# Reshaping a minibinder against a DUF4410 protein

The surface this binder covered was mostly loop, bordered by short stretches of strand and helix. It mixed exposed backbone and greasy side chains with a scattering of charges, many of them positive. It belonged to a DUF4410 domain-containing protein from Alphaproteobacteria.

Target sequence: MKYLLAAASFALLATPAALATEIDVGYSTDFQEKLQDDYGAREGTYLADSIKEDLKREFKAASLNVDRVSVTIEKATPNKPTFKQLGDKPGLDYGASRSIGGMKLSATAFDASGTEMGSMTYDWFETDIRYSGIATWQDAKRSADRFARKFAKQLAGAPADEVES

Starting binder, 82 residues: QSLKGKKLEMEDVEFLDKKGNPIDEETKEQYKKTIESILKYIQSEFPEANHVLAWWPSEDGDLMIEISIDKDGNPKIKVYKQ

Backbone model:
């Protein structure tokens, strides 16, 4: 019996594991100060994890082979006080406190060869307090979700004017 | 203590820069319509509150509004120019 089997096994093993995207999320100097002084460091991790989940979902839906993404959260505003803010300011009323929220972020995606696939800056904030989110980061997460959809469409080759909000 | 029945007046607004330093009266006057609109909204929507924190984007820049009630029942109004 022939022993060509080992070569075929290598080819099969390489294909299913090729899509592990590395997503790095950082913060602008100004936003890192707000996390440290006002919002709390845990909130930065929460937002980063939300962005990573959104990008992975949209890249999978678009069948994109993205090796690495570098993301910077440039600005984000919560709709409600964060845990740190409530702890730092006795008497702060979570139910009565409300803000227009959103996020500005930028990202660059790279393929496996290290070549830039594309980049995007996305800046979306709610404009009407009556429609602002009621969960702490609801508007910021809406921005991240919209960004992820638009970025994936851009990387898949859609014209830039078709991916605008 | 709550904002109910309290007057939130522009002359009682402490207008501050991002670091908490006072901003001059001429610059404060440029924001008068915007700040008065925000105070009216907060009074209408949150009369039972004793401490409000709100961020407000505007064409002239972002404002952070903090309203609290001191131990004597007087409103304290701080508006930070971000």
């Amino acid at each position: 019996m022939k022993y060509l089997l080992a070569a075929a096994s290598f080819a099969l093993l390489a294909t299913p594991a090729a899509l592990a995207t590395e997503i790095d999320v950082g913060y602008s100097t100004d936003f890192q100060e707000k996390l440290q002084d006002d919002y709390g460091a845990r909130e930065g991790t929460y937002l980063a994890d939300s962005i990573k989940e959104d990008l992975k979902r949209e890249f999978k839906a678009a069948s994109l082979n993205v090796d690495r993404v570098s993301v910077t959260i440039e600005k984000a505003t919560p709709n409600k006080p964060t845990f740190k803010q409530l702890g730092d300011k006795p008497g702060l009323d979570y139910g009565a406190s409300r803000s227009i929220g959103g996020m500005k972020l930028s990202a660059t995606a790279f393929d496996a060869s290290g070549t830039e696939m594309g980049s995007m800056t996305y800046d979306w904030f709610e404009t009407d307090i009556r429609y602002s989110g009621i969960a702490t980061w609801q508007d910021a997460k809406r921005s991240a979700d919209r960004f992820a959809r638009k970025f994936a469409k851009q990387l898949a080759g859609a014209p830039a004017d078709e991916v605008e909000s | 203590q709550s904002l109910k029945g309290k007057k939130l007046e522009m002359e009682d607004v402490e207008f501050l820069d991002k670091k908490g330093n006072p901003i001059d009266e001429e610059t404060k006057e440029q924001y008068k319509k915007t700040i008065e609109s925000i105070l009216k909204y907060i009074q209408s929507e949150f009369p039972e509150a004793n401490h409000v924190l709100a961020w407000w984007p505007s064409e002239d820049g972002d404002l952070m509004i903090e309203i609290s009630i001191d131990k004597d029942g007087n409103p304290k109004i701080k508006v930070y120019k971000q």

All structures and binding outcomes here were computed, and none was measured. Each trial made mutations in the template, meaning the best design up to that point.

## Trial 1: Phe46 to Trp, Ala54 to Gly, Pro57 to Met

Modeling suggested that, with Phe46 to Trp, Ala54 to Gly and Pro57 to Met, the binder lost affinity. In the template, loop residues Phe46 and Pro57 rested on the target, the first on Ala96 and Arg98 and the second on Ile100. Ala54, in the binder's second strand, grazed target Arg98 and Ser99.

The variant could not be placed reliably, so its contacts were unknown. Adding glycine and removing proline may both have loosened the backbone. The starting design remained the template.

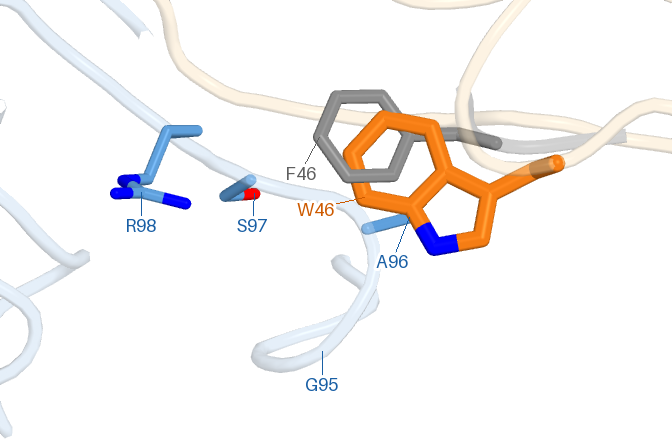
Phe46 to Trp beside target Gly95 to Arg98, with the old side chain gray, the new one orange and the target blue. Dashes in these pictures mark polar contacts in a single prediction; a bond that most other predictions lack is treated as absent in the text.

## Trial 2: Ala49 to Met, His51 to Asp, Glu66 to Ile

For Ala49 to Met, His51 to Asp and Glu66 to Ile, the computed verdict was detrimental. His51, on the second strand, had lain against target Lys89, Gly91 and Leu92 and shared a backbone hydrogen bond with Asp93. Glu66, on the third strand, had a salt bridge to target Lys89, while loop residue Ala49 brushed target Asp93 and Ala96.

No dependable pose emerged. Isoleucine cannot form a salt bridge, and the new aspartate might have repelled target Asp93. The mutations were dropped.

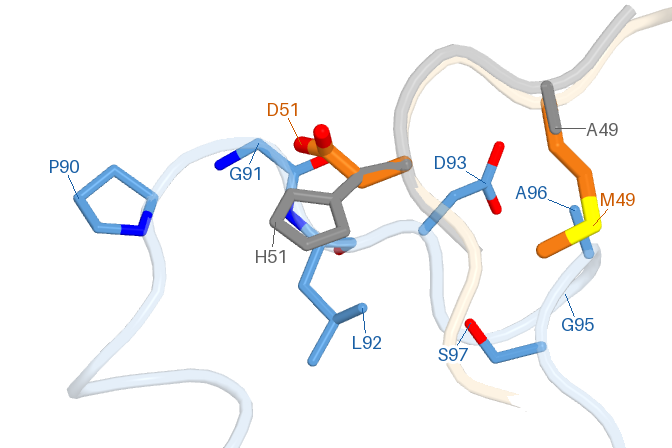
His51 to Asp and Ala49 to Met, overlaid on the template's pose near target Leu92, Asp93 and Ala96.

## Trial 3: Tyr41 to Lys, Glu66 to His, Gln82 to Asn

Predicted binding was impaired in the variant with Tyr41 to Lys, Glu66 to His and Gln82 to Asn. Tyr41, on the first helix, had leaned on target Ile129, and the terminal Gln82 had hydrogen-bonded to target Lys34.

The variant's position was uncertain. It put a charge beside a hydrophobic partner, removed the acid facing target Lys89 and shortened a hydrogen-bonding side chain, any of which could have hurt. The template stood.

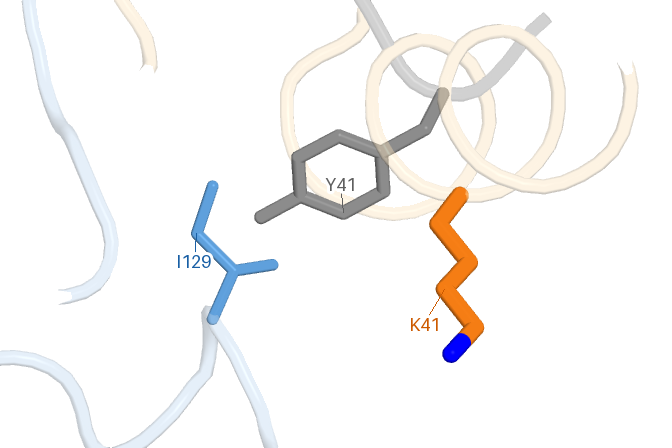
Tyr41 to Lys beside target Ile129.

## Trial 4: Ala49 to Tyr, Val52 to Gln, Gln82 to Tyr

The binder was altered by Ala49 to Tyr, Val52 to Gln and Gln82 to Tyr, and its modelled grip loosened. Val52, on the second strand, had lightly touched target Leu92, Ala96 and Ser97. Like Ala49, it may have had little room for a larger side chain, though without a trustworthy pose this remained a guess. Nothing was kept.

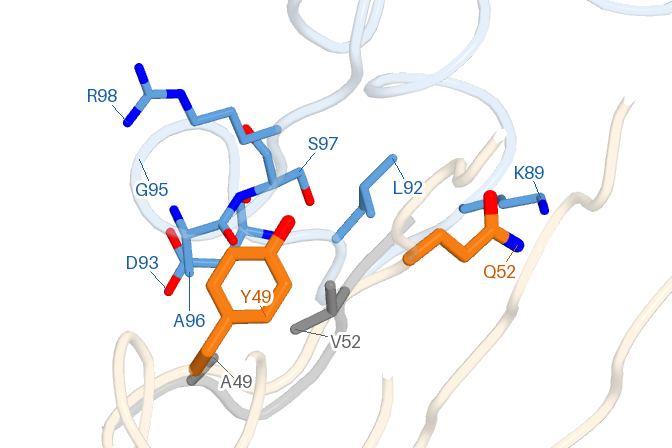
Val52 to Gln and Ala49 to Tyr, overlaid on the template's pose near target Leu92, Asp93, Ala96 and Ser97.

## Trial 5: Ala49 to Gln, Leu53 to Val, Ala54 to Thr

Owing to Ala49 to Gln, Leu53 to Val and Ala54 to Thr, the complex was predicted to weaken. Leu53, on the second strand, had nestled against target Leu92 and made a hydrogen bond involving backbone with Ser97. Valine has less reach, but the model gave no reliable arrangement in which to check that explanation. The template was unchanged.

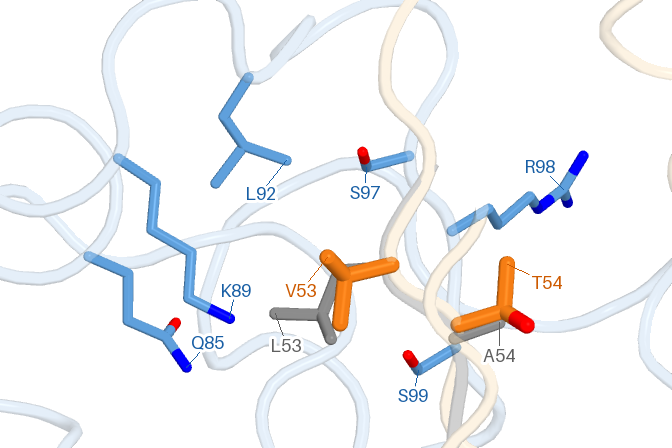
Leu53 to Val and Ala54 to Thr, overlaid on the template's pose near target Leu92 and Ser97 to Ser99.

## Trial 6: Tyr41 to Phe, Trp56 to Tyr, Ser58 to Tyr

Modeling suggested that, with Tyr41 to Phe, Trp56 to Tyr and Ser58 to Tyr, the binder gained affinity. Phe41 kept the contact with target Ile129 and added Arg98 and Arg130, whose long side chains offer a ring some surface to lie on. Strand position 56 switched from target Ile129 to Ile100. Loop position 58, previously without a steady partner, gained a backbone hydrogen bond to target Lys75.

Binder Trp55 also picked up target Lys80 and Pro81, and binder Pro57 reached target Phe125. The whole segment seemed to sit more snugly, though no single mutation could be credited. This became the template.

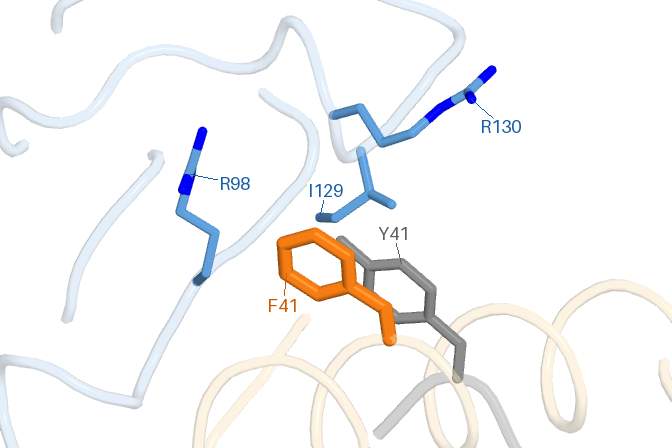
Tyr41 to Phe with target Arg98, Ile129 and Arg130.

## Trial 7: Leu53 to Phe

For Leu53 to Phe, the computed verdict was detrimental. The ring kept leucine's contact with target Leu92 and its backbone hydrogen bond with Arg98, but lost the contact with Lys89 and the bond to Ser97. Binder Phe46 gained a contact with target Arg98, apparently too little to compensate.

Both side chains are hydrophobic, so shape probably mattered here. Leucine stayed.

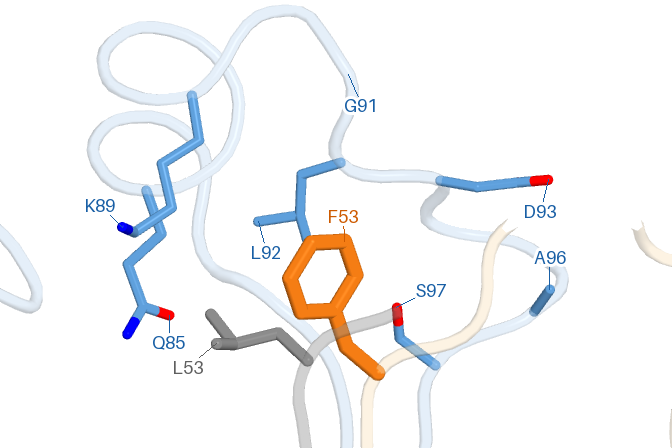
Leu53 to Phe near target Lys89, Leu92 and Ser97.

## Trial 8: Leu53 to Arg, Ala54 to Arg, Gln82 to Arg

Predicted binding was severely impaired with Leu53 to Arg, Ala54 to Arg and Gln82 to Arg. These positions had faced target Lys89, Arg98 and Lys34, respectively, so each arginine arrived near another positive charge. Repulsion and crowding were plausible causes, but no credible pose showed either. The variant was discarded.

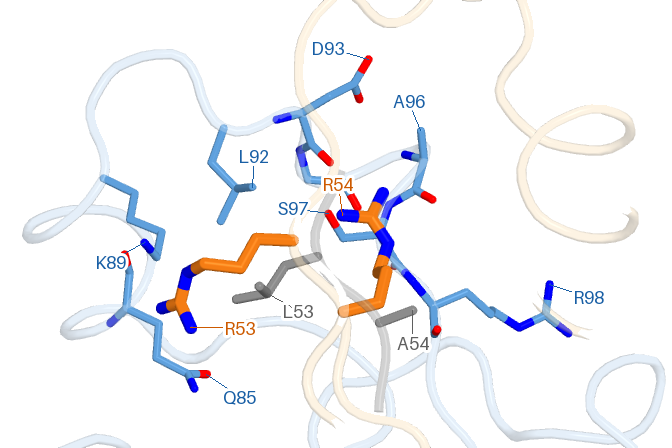
Leu53 to Arg and Ala54 to Arg, overlaid on the template's pose near target Lys89, Leu92 and Arg98.

## Trial 9: Phe41 to His, Val52 to Thr

The binder was altered by Phe41 to His and Val52 to Thr, and its modelled grip loosened sharply. Phe41 had covered target Arg98, Ile129 and Arg130, and Val52 had pressed against target Ala96.

The model could not settle on a placement. Both mutations roughly preserved shape while adding polarity, suggesting that at least one site needed a greasy side chain. Neither was kept.

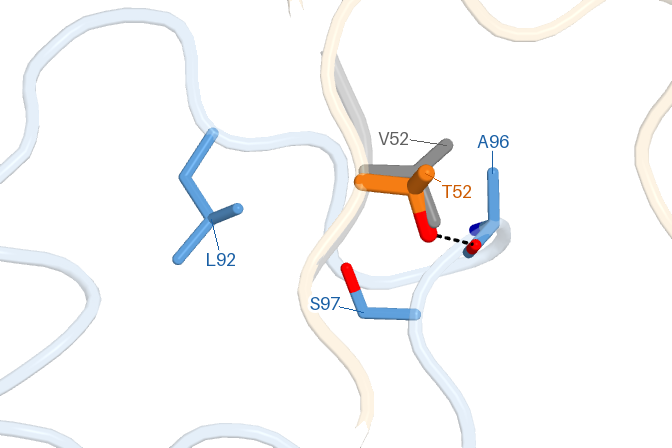
Val52 to Thr near target Leu92, Ala96 and Ser97.

## Trial 10: Glu9 to Thr, Glu45 to Arg

Owing to Glu9 to Thr and Glu45 to Arg, the complex was predicted to strengthen. Loop position 9 had no steady target contact before or after. Helix position 45 had none as glutamate, and as arginine it came near target Arg98, a pairing that should repel. The contacts did not explain the gain. Both mutations entered the template.

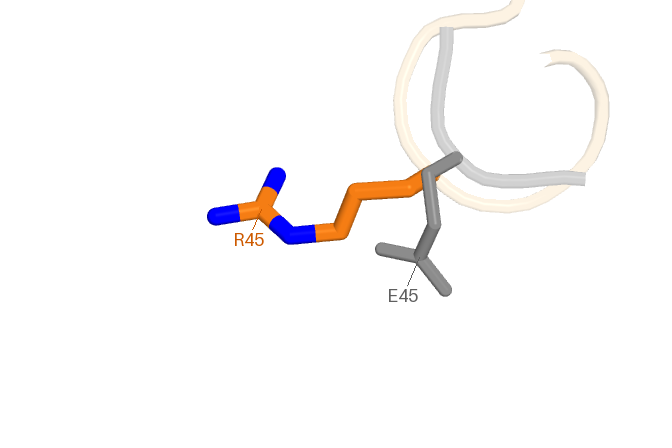
Glu45 to Arg, with no target residue close enough to be drawn.

## Trial 11: Leu3 to Phe, Asp12 to Thr, Thr34 to Ala

Modeling suggested that, with Leu3 to Phe, Asp12 to Thr and Thr34 to Ala, the binder gained affinity. Neither the two loop positions nor helix position 34 held a steady target contact, before or after. Yet binder Trp55 gained contacts with target Tyr39, Thr77 and Pro78.

The effect was presumably indirect, perhaps through a small adjustment of the fold, and alanine does suit helices better than threonine. All three were carried forward.

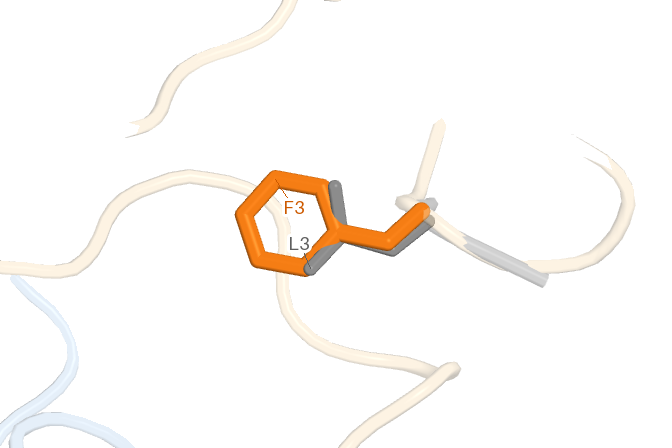
Leu3 to Phe, with no target residue close enough to be drawn.

## Trial 12: Phe41 to Asn, Ala49 to Val, Tyr58 to Asn

For Phe41 to Asn, Ala49 to Val and Tyr58 to Asn, the computed verdict was strongly detrimental. The variant gave up the ring lying on target Ile129, enlarged the alanine near target Asp93 and changed the residue bonded to target Lys75. It had no reliable pose.

As with lysine and histidine, a more polar residue at binder position 41 accompanied a loss, though never as the only mutation. The template stood.

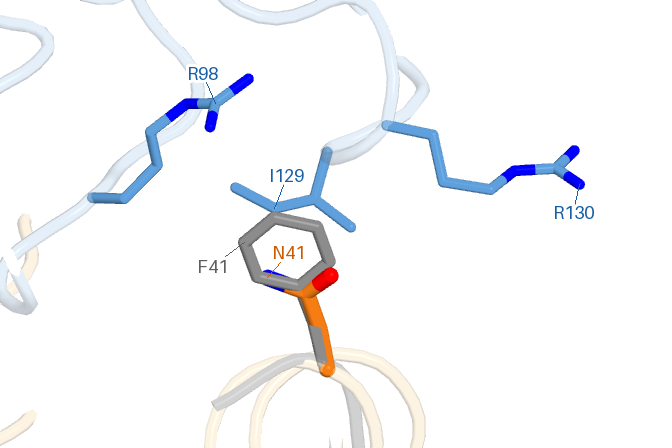
Phe41 to Asn, overlaid on the template's pose beside target Arg98, Ile129 and Arg130.

## Trial 13: Ser37 to Ile

Predicted binding was improved in the Ser37 to Ile variant. Serine, a helical turn from Phe41, had only skimmed target Ile129, whereas isoleucine sat firmly against it. Binder Ile38 lost its own contact with that residue, while binder Glu66 and Gln82 gained packing with target Lys89 and Lys34, respectively.

This mutation came alone, and better burial of the hydrophobic Ile129 was the likeliest reason for its effect. It joined the template.

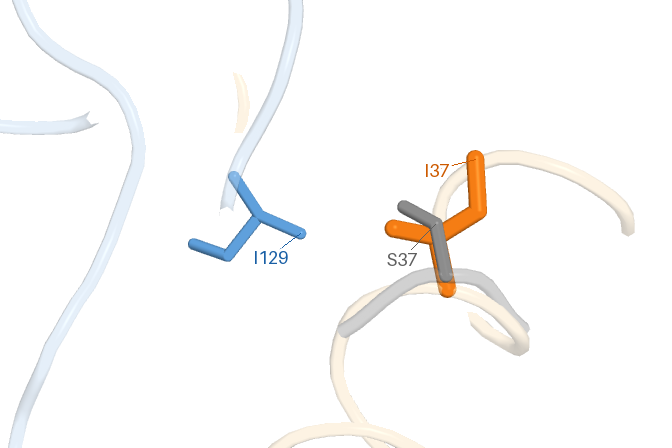
Ser37 to Ile beside target Ile129.

## Trial 14: Ala49 to Tyr, Asn50 to Thr, His51 to Tyr

The binder was altered by Ala49 to Tyr, Asn50 to Thr and His51 to Tyr, and its modelled grip became much looser. Loop residue Asn50 had just reached target Gly91, next to where His51 paired with the backbone of target Asp93. Two tyrosines may have overfilled this close approach, although the variant's placement was too uncertain to tell. It was set aside.

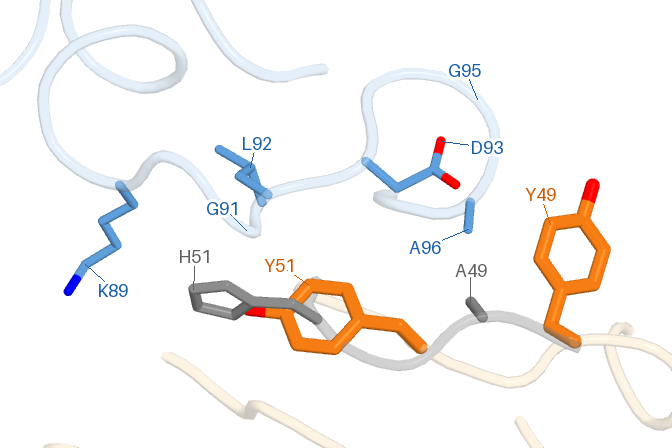
His51 to Tyr and Ala49 to Tyr near target Lys89, Gly91, Leu92, Asp93 and Ala96.

## Trial 15: Ile42 to Lys, Leu53 to Met, Glu59 to Leu

Owing to Ile42 to Lys, Leu53 to Met and Glu59 to Leu, the complex was predicted to weaken greatly. The binder shifted. Met53 kept target Leu92, lost the bond to Ser97 and took up contacts typical of His51: Lys89, Gly91 and the Asp93 backbone. Binder His51 lost target Lys89 and Gly91, which suggested that the strand had slipped along its partner.

Helix position 42 kept a faint contact with target Ala96 but left Arg98, as did binder Phe41. Loop position 59 lost its light contacts with target Lys75 and Lys104. None of these mutations was retained.

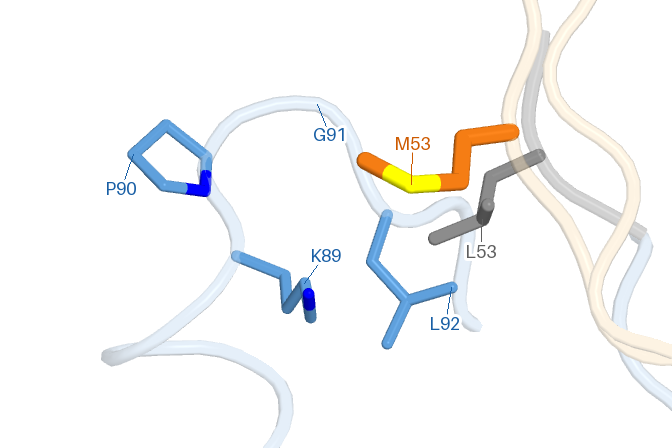
Leu53 to Met, with the old binder overlaid on the new pose, near target Lys89 to Leu92.

## The resulting design

The best design came from trial 13 and also carried the mutations of trials 6, 10 and 11. Its predicted binding was far better than the starting design's, and its interface was modelled with confidence.

Final binder: QSFKGKKLTMETVEFLDKKGNPIDEETKEQYKKAIEIILKFIQSRFPEANHVLAWYPYEDGDLMIEISIDKDGNPKIKVYKQ

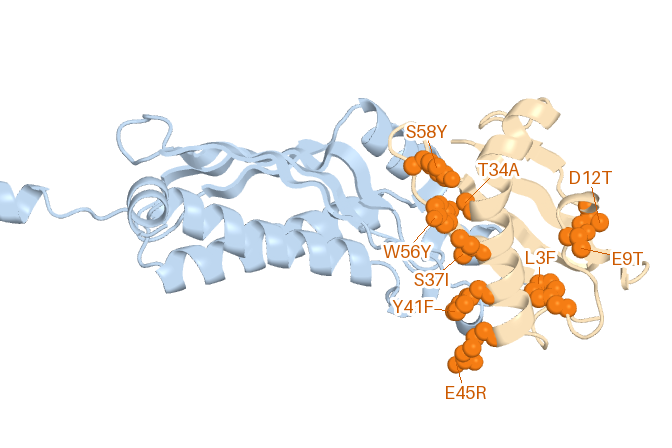
The final complex, with the target pale blue, the binder pale orange and side chains that differ from the start as orange spheres.

## What this target wants

The predictions favored a binder strand laid along the target's loops and held by backbone hydrogen bonds, with binder His51, Leu53 and Trp55 bonding to target Asp93, Ser97, and Ser99 and Ile100, respectively. Leucine was preferred to phenylalanine against target Leu92, and small, nonpolar Val52 suited target Ala96, which binder Phe46 also covered. Trp55, never mutated, spread its ring across target Tyr39, Thr77, Pro78, Lys80, Pro81 and Gln85. Binder Tyr56 and Pro57 lay on target Ile100.

On the helix, the models favored hydrophobic side chains around target Ile129, with isoleucine at 37 and phenylalanine at 41. At the edges, the best design retained polar partners: binder Asp62 and Tyr58 for target Lys75, binder Glu66 for target Lys89, and binder Gln82 for target Asp38.

The predictions argued against strongly polar residues at 41 and 52, larger ones at 49, arginines at 53 and 54, and replacing His51, Leu53 or Glu66. Most of those warnings came from combined mutations, so they apply less firmly to any one position. Positions away from the interface also deserved attention, since changing them raised predicted affinity too.